# Substitutions in a minibinder against a PaaX-like C-terminal domain

The surface covered by this binder was mostly helical, with leucine, isoleucine and aromatic side chains interspersed with glutamines and arginines. It belonged to the target, a transcriptional repressor PaaX-like C-terminal domain-containing protein from Enterobacterales.

Target sequence: MEECWHLTEQNEMYEAFIALFRPLLPLLRDCDPSELTPDRCFQIQLLLIHFYRRVVLKDPLLPEELLPAHWAGQTARQLCINIYQRVSPGALAFVSER

Starting binder, 79 residues: EDAIADFLADIVRRRFPKVYRRFRRRRGGGDKRPSLVVIIMILAALADAEDVEELEDDDDDLEALYDFDRDFFFRLEGR

Predicted structure:
């Protein structure tokens, strides 16, 4: 019994996450600091982690030797890390003030 | 120009059209940015199998959400 369809579906979920959040990187890089308020940082962090967790929890986390050559999981992981590191200081400020 | 608010509104529009329709119809806000309540409602809708009611605890709910995300992120970075 082949399990290849599960990896294809999993990879598509990673690609969907990437398509949803990749546009945010240039916005965070180019935005006026006044636009990246603590409440928005917290909102971004909530959505980011929630969407990523829903994809990762379904991932069997196979060794790289067993993954397809075009596996989007690494790209999705790096994207999640990059956005989180940018917004987490503001998110901390938001929860600390409330 | 509020590009971050536009991004958040676009997520709501693309992934939660029923919520977006209600959000757009509430022109009293006039602002494109979704409130924290709207984000929590979206998370609740996504977590049909997850118990979002744990997020109703009083003053510490926001800190608990931050702590969960931070703990998850640490595990992500370690891998």

At the outset, binder helix 1 lay against the target's Leu20, Leu24 and Ile44, helix 3 against its Leu46, Leu47 and His50, and helix 4 along a stretch including its Phe94, Ile49 and Tyr84. Every structure and outcome here came from computation, and none was measured in a laboratory.

Each candidate was built from the current lead, the best design up to that point, and compared with it. All substitutions were in the binder.

## Serine in place of Asp69, valine in place of Glu77

Asp69 rested on target Gln45 and Ile49, while Glu77 hydrogen-bonded to target Gln85 and, through its backbone, to target Arg77. The pair was predicted to stabilize the complex, and this candidate became the current lead. Ser69 hydrogen-bonded to Gln45, and Val77 kept the backbone bond while meeting target Ile81. Removing charges beside two isoleucines may have helped, though neither change was tested alone.

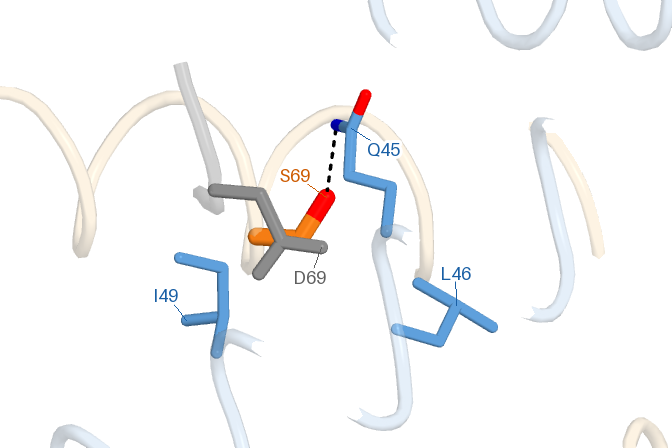
Serine in place of Asp69, with the old side chain gray, the new one orange, and target Gln45, Leu46 and Ile49 blue. Throughout, dashed lines are the polar contacts of just the one model drawn; the text goes by what most predictions agree on, which may be fewer bonds.

## Tyrosine in place of Asp59, methionine in place of Arg79

Asp59 formed a salt bridge with target Arg98, and Arg79 had no lasting contact. Predicted affinity was essentially unchanged, so the lead stayed. Neither new residue engaged the target steadily, suggesting that the salt bridge was dispensable.

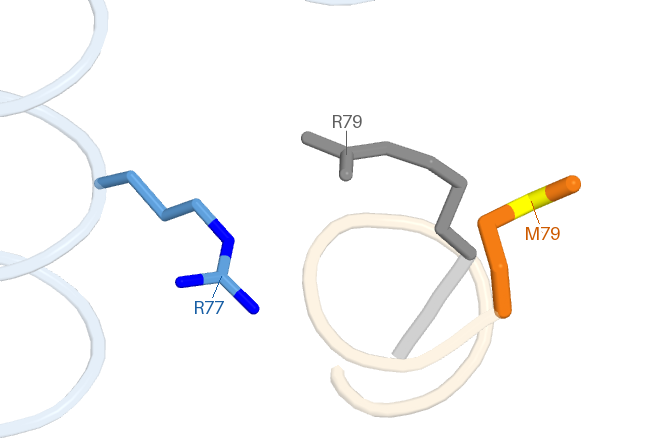
Methionine in place of Arg79, shown with target Arg77.

## Tyrosine in place of Phe7, phenylalanine in place of Leu62

Phe7 lay against target Phe21, Leu24 and Leu27, and Leu62 against target Phe42 and Phe94. The predicted effect was neutral, and neither was kept. Tyr7 traded Phe21 for a hydrogen bond to the backbone of target Leu20, while Phe62 added target Arg98. Both apparently did much the same job as their predecessors.

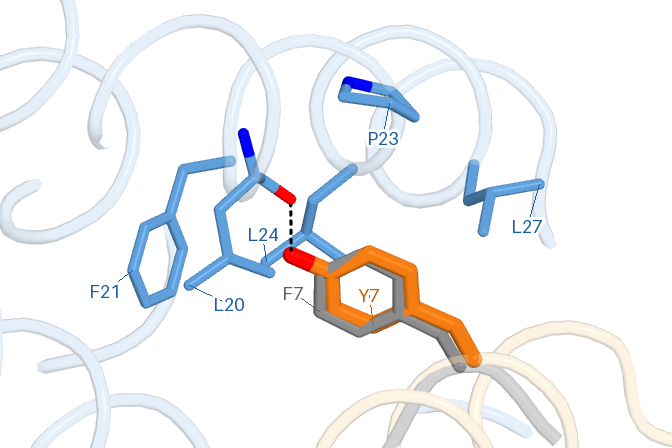
Tyrosine in place of Phe7, near target Leu20, Phe21, Leu24 and Leu27.

## Serine in place of Phe16, leucine in place of Ser69 and of Phe73, methionine in place of Leu76

Phe16 touched target Phe51, and Ser69 bonded to target Gln45. Phe73 contacted the target's Ile49, Cys80, Ile81 and Tyr84, and Leu76 its Tyr52, Arg53, Val56 and Leu57. The calculation strongly disfavored this candidate, which was dropped. No reliable binding arrangement emerged. Losing two aromatic rings and a hydrogen bond together was a plausible cause, but the blame could not be divided.

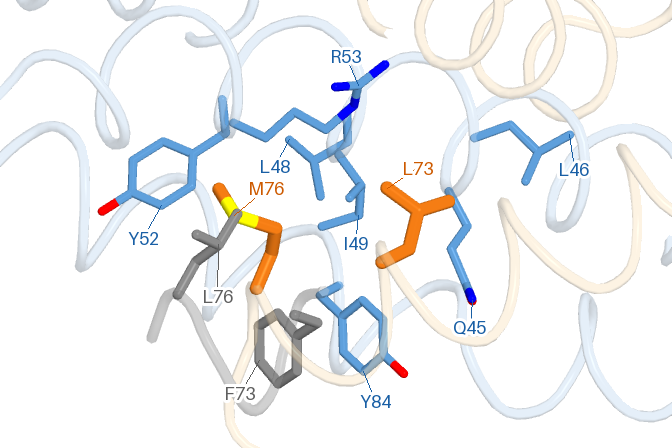
Methionine in place of Leu76 and leucine in place of Phe73, laid onto the earlier pose near target Ile49, Tyr52, Arg53 and Tyr84.

## Glutamine in place of Leu8 and of Val77

Leu8 leaned on target Gln43, and Val77 on target Ile81. A large predicted loss followed, and the lead stood. The binder could not be placed with confidence, perhaps because polar amides are costly to bury where hydrocarbon side chains had fitted.

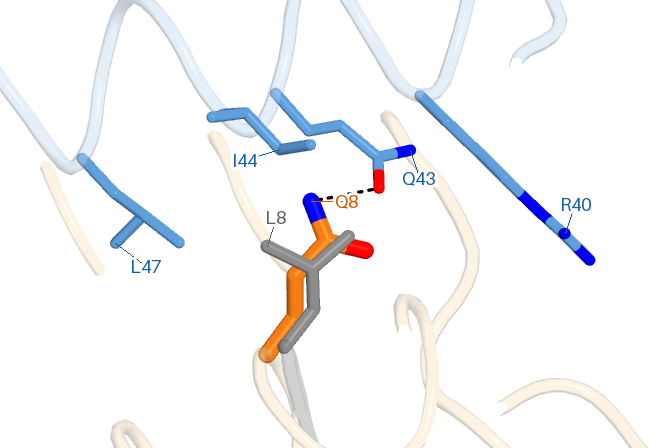
Glutamine in place of Leu8, with target Arg40, Gln43, Ile44 and Leu47.

## Asparagine in place of Ala44, leucine in place of Phe73

Ala44 only grazed target His50, whereas Phe73 spanned target Ile49, Cys80, Ile81 and Tyr84. Predicted affinity was lower, and both were discarded. Asn44 made no steady contact, and Leu73 reached only Ile49 and Tyr84. Leucine probably filled this hydrophobic site less well than the ring, although Asn44 may have contributed.

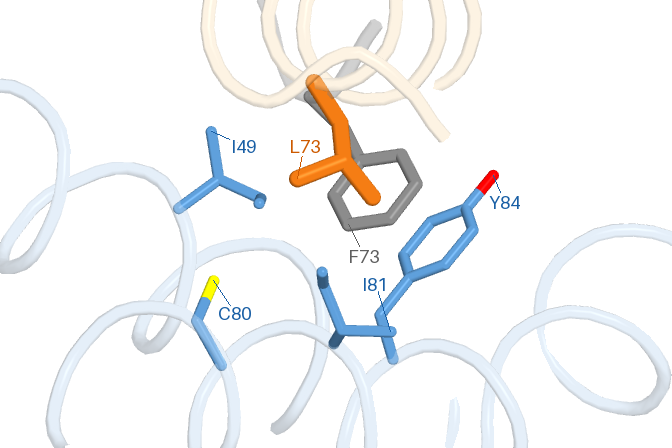
Leucine in place of Phe73, among target Ile49, Cys80, Ile81 and Tyr84.

## Tyrosine in place of Glu1, asparagine in place of Leu65

Glu1 brushed target Glu35, and Leu65 sat against target Leu46. These substitutions were predicted to destabilize the complex and went no further. Tyr1 remained peripheral, while Asn65 nearly lost touch with Leu46. A polar group facing that leucine seemed the likelier cause.

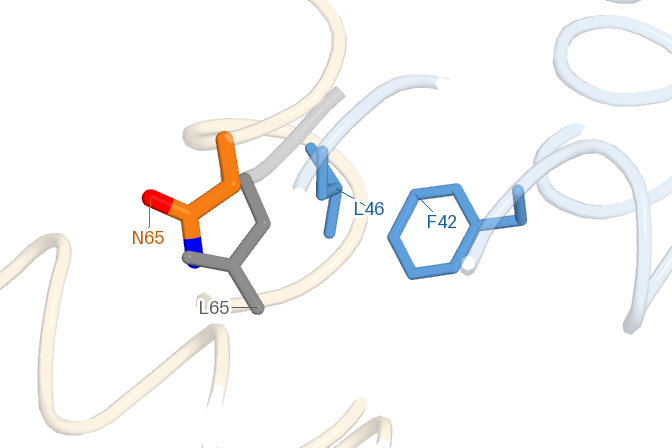
Asparagine in place of Leu65, beside target Phe42 and Leu46.

## Histidine in place of Arg15, leucine in place of Met41

Arg15 lay on target Phe51, and Met41 on target Leu47. The calculation showed no real preference, leaving the lead in place. His15 still met Phe51, while Leu41 lost steady contact. Neither original side chain appeared essential.

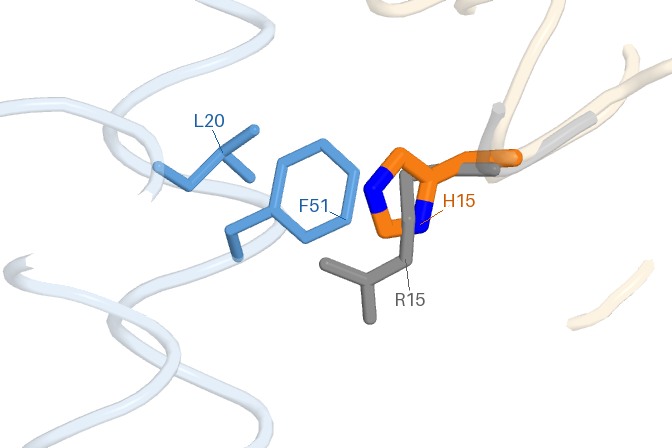
Histidine in place of Arg15, near target Leu20 and Phe51.

## Serine in place of Asp2, tryptophan in place of Phe68

Asp2 made a salt bridge with target Arg40, while Phe68 had no consistent contact in the current lead. The result was a predicted gain, and both were carried forward. Ser2 held Arg40 through a hydrogen bond, and Trp68 reached target Leu46, Ile49 and Arg53. The larger ring probably bridged a gap, though its share of the gain was not isolated.

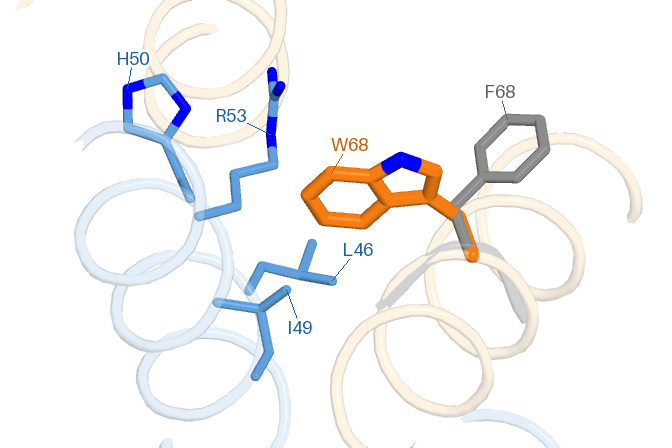
Tryptophan in place of Phe68, with target Leu46, Ile49, His50 and Arg53.

## Isoleucine in place of Leu8, leucine in place of Gly78

Leu8 now contacted target Arg40, Gln43 and Ile44, while Gly78 had no regular partner. Predicted affinity held level, and the pair was not adopted. Ile8 kept the same neighbors and Leu78 reached target Ile81, but binder Phe73 and Leu76 lost some packing, possibly offsetting the addition.

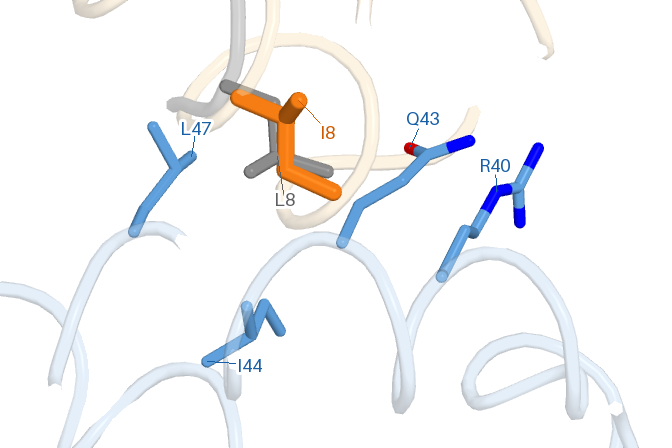
Isoleucine in place of Leu8, beside target Arg40, Gln43, Ile44 and Leu47.

## Lysine in place of Arg15, alanine in place of Leu62

Arg15 touched target Phe51, and Leu62 covered target Phe42, Phe94 and Arg98. There was no appreciable predicted gain or loss, so the lead remained. Lys15 added target Leu20, while Ala62 retained only Arg98. With phenylalanine also tolerated there, position 62 seemed undemanding about size.

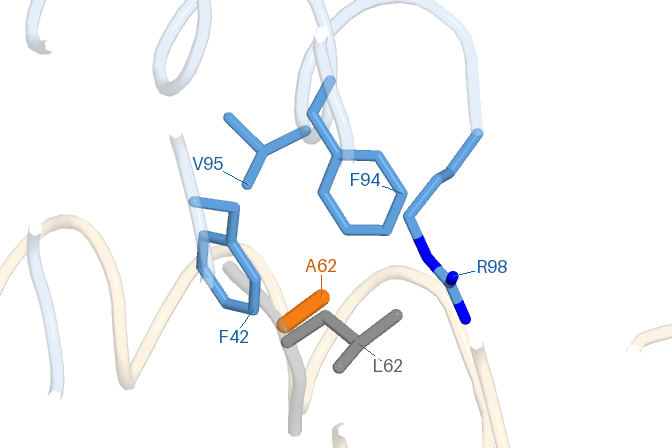
Alanine in place of Leu62, near target Phe42, Phe94, Val95 and Arg98.

## Glutamine in place of Ala5, leucine in place of Phe73

Ala5 scarcely reached target Arg40, while Phe73 occupied its site between target Ile49 and Tyr84. The predicted effect was strongly negative, and the candidate was set aside. It yielded no trustworthy pose. Leu73 had again accompanied a decline, implicating the missing ring, but that alone did not explain why this decline exceeded the one with Asn44.

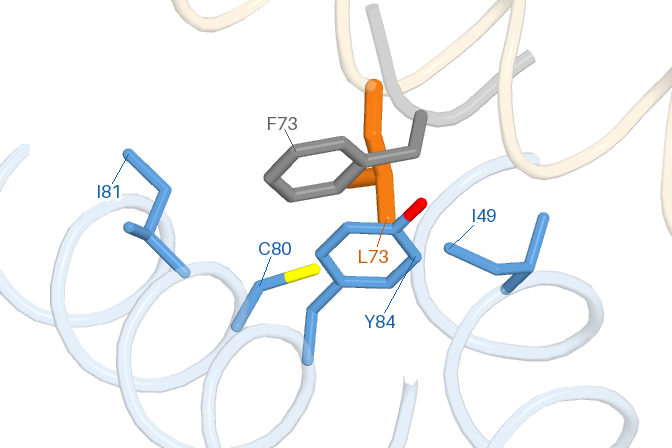
Leucine in place of Phe73, with target Ile49, Cys80, Ile81 and Tyr84.

## Isoleucine in place of Phe16, glutamate in place of Val77

Phe16 rested against target Phe51, and Val77 touched target Ile81 and made a backbone bond to target Arg77. The calculation disfavored the pair, and the lead was retained. Ile16 lost hold of Phe51, while Glu77 stayed beside Ile81 without the backbone bond. Either the lost aromatic pairing or the charge against a hydrophobic neighbor could have been responsible.

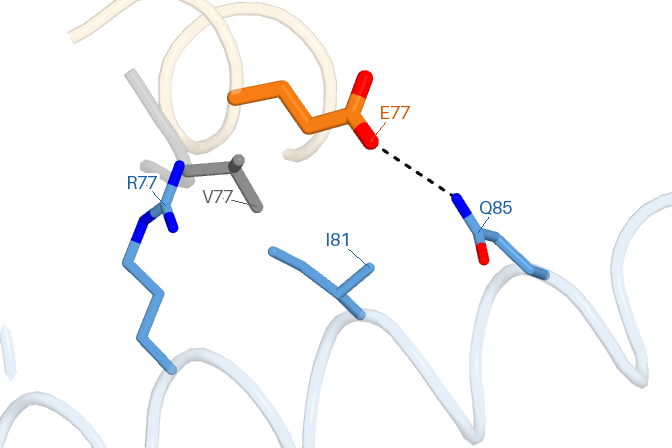
Glutamate in place of Val77, near target Arg77, Ile81 and Gln85.

## Glutamine in place of Arg15, threonine in place of Ile39

Arg15 contacted target Phe51, and Ile39 had no stable partner in the current lead. Predicted affinity was higher, making this the new lead. Gln15 touched target Leu20 as well as Phe51. Thr39 hydrogen-bonded to target Gln43, and binder Ser35 gained bonds to target Asp39 and Gln43. Since other residues at position 15 had made little apparent difference, this polar network was the likelier explanation.

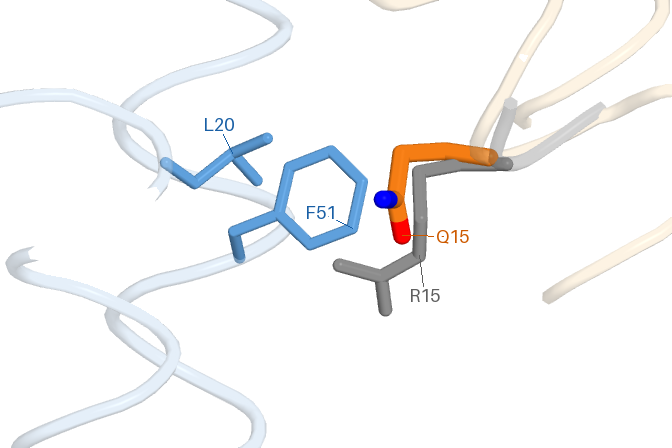
Glutamine in place of Arg15, beside target Leu20 and Phe51.

## Leucine in place of Ile4, isoleucine in place of Leu8, alanine in place of Leu65, leucine in place of Gly78

Ile4 met the target's Cys31, Leu36 and Arg40, Leu8 its Arg40, Gln43 and Ile44, and Leu65 its Leu46. Gly78 lacked steady contact. The calculation favored the set, and all four entered the lead. Leu4 exchanged Arg40 for target Leu27 and Leu28, Ile8 and Ala65 preserved the old contacts, and Leu78 reached target Ile81. Ile8 and Leu78 had been neutral together earlier, so the more hydrophobic setting of Leu4 or the smaller Ala65 may have mattered more.

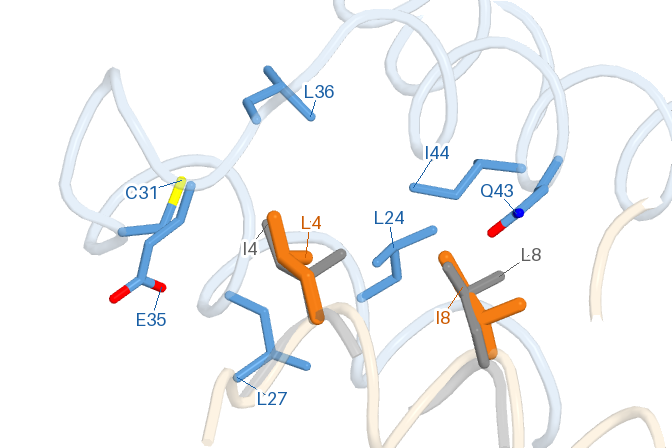
Leucine in place of Ile4 and isoleucine in place of Leu8, near target Leu27, Cys31, Leu36, Gln43 and Ile44.

## Alanine in place of Asp10, glycine in place of Phe73

Asp10 had no persistent contact, while Phe73 lay against target Ile49, Ile81 and Tyr84. The outcome was a predicted loss, and neither was retained. Ala10 likewise stayed clear of the target, and Gly73 hardly reached Ile49 and Tyr84. Glycine presumably left the site empty and may also have loosened the helix.

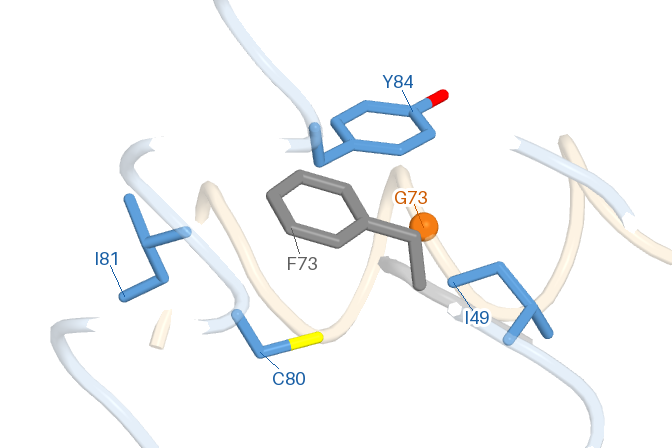
Glycine in place of Phe73, among target Ile49, Cys80, Ile81 and Tyr84.

## Isoleucine in place of Ala65, tyrosine in place of Phe72 and of Phe73, alanine in place of Leu76

Ala65 touched the target's Leu46, Phe72 its Arg53, Phe73 its Ile49, Ile81 and Tyr84, and Leu76 its Arg53, Val56 and Leu57. Together the substitutions were predicted to destabilize the complex greatly, and the lead stayed. The binder shifted, bringing Tyr73 to target Phe42, Leu46 and Val95, with a hydrogen bond to target Gln45. Ile65 and Tyr72 had no firm contacts, and Ala76 just skimmed Arg53. An added hydroxyl at 73 or lost bulk at 76 may have dislodged helix 4.

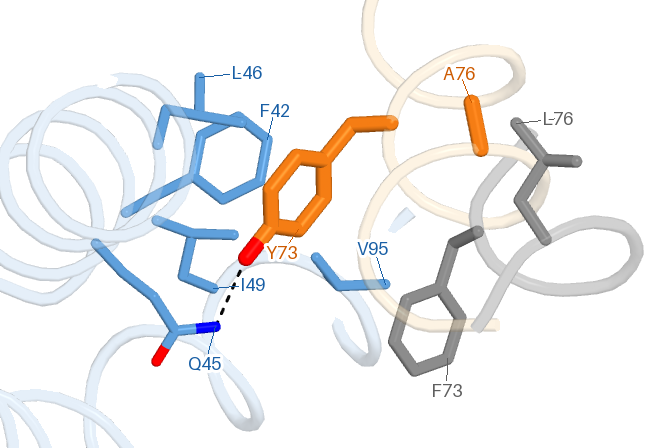
Tyrosine in place of Phe73 and alanine in place of Leu76, with the old binder laid onto the new pose near target Phe42, Gln45, Leu46, Ile49 and Val95.

## The final design and what the target wants

The best design overall was the candidate that introduced Leu4, Ile8, Ala65 and Leu78. It also carried Ser2, Gln15, Thr39, Trp68, Ser69 and Val77. Its interface was modelled confidently, and the calculation favored it far above the start.

Final binder: ESALADFIADIVRRQFPKVYRRFRRRRGGGDKRPSLVVTIMILAALADAEDVEELEDDDDDLEAAYDWSRDFFFRLVLR

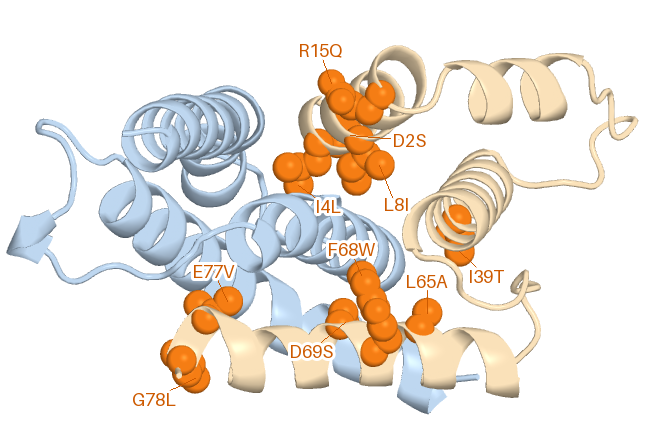
The final complex, with the target pale blue, the binder pale orange and side chains that differ from the start as orange spheres.

Because substitutions always came in groups, preferences at single positions remained inferences. On helix 4, the predictions favored phenylalanine at 73 against the target's Ile49, Ile81 and Tyr84, tryptophan at 68 beside its Ile49, leucine at 76 on its Val56 and Leu57, and valine at 77 on its Ile81. Toward the binder's other end, they favored aliphatic side chains at 4 and 8, facing the target's leucine cluster and Ile44, and phenylalanine at 16 against its Phe51. Small hydroxyl-bearing residues at 39 and 69 suited the target's Gln43 and Gln45, while binder positions 15, 59 and 62 appeared tolerant.

The predictions argued against polar or charged residues at binder positions 8, 65 and 77, and against shrinking 16 or 76. Most consistently, every candidate that replaced Phe73 had lower predicted affinity.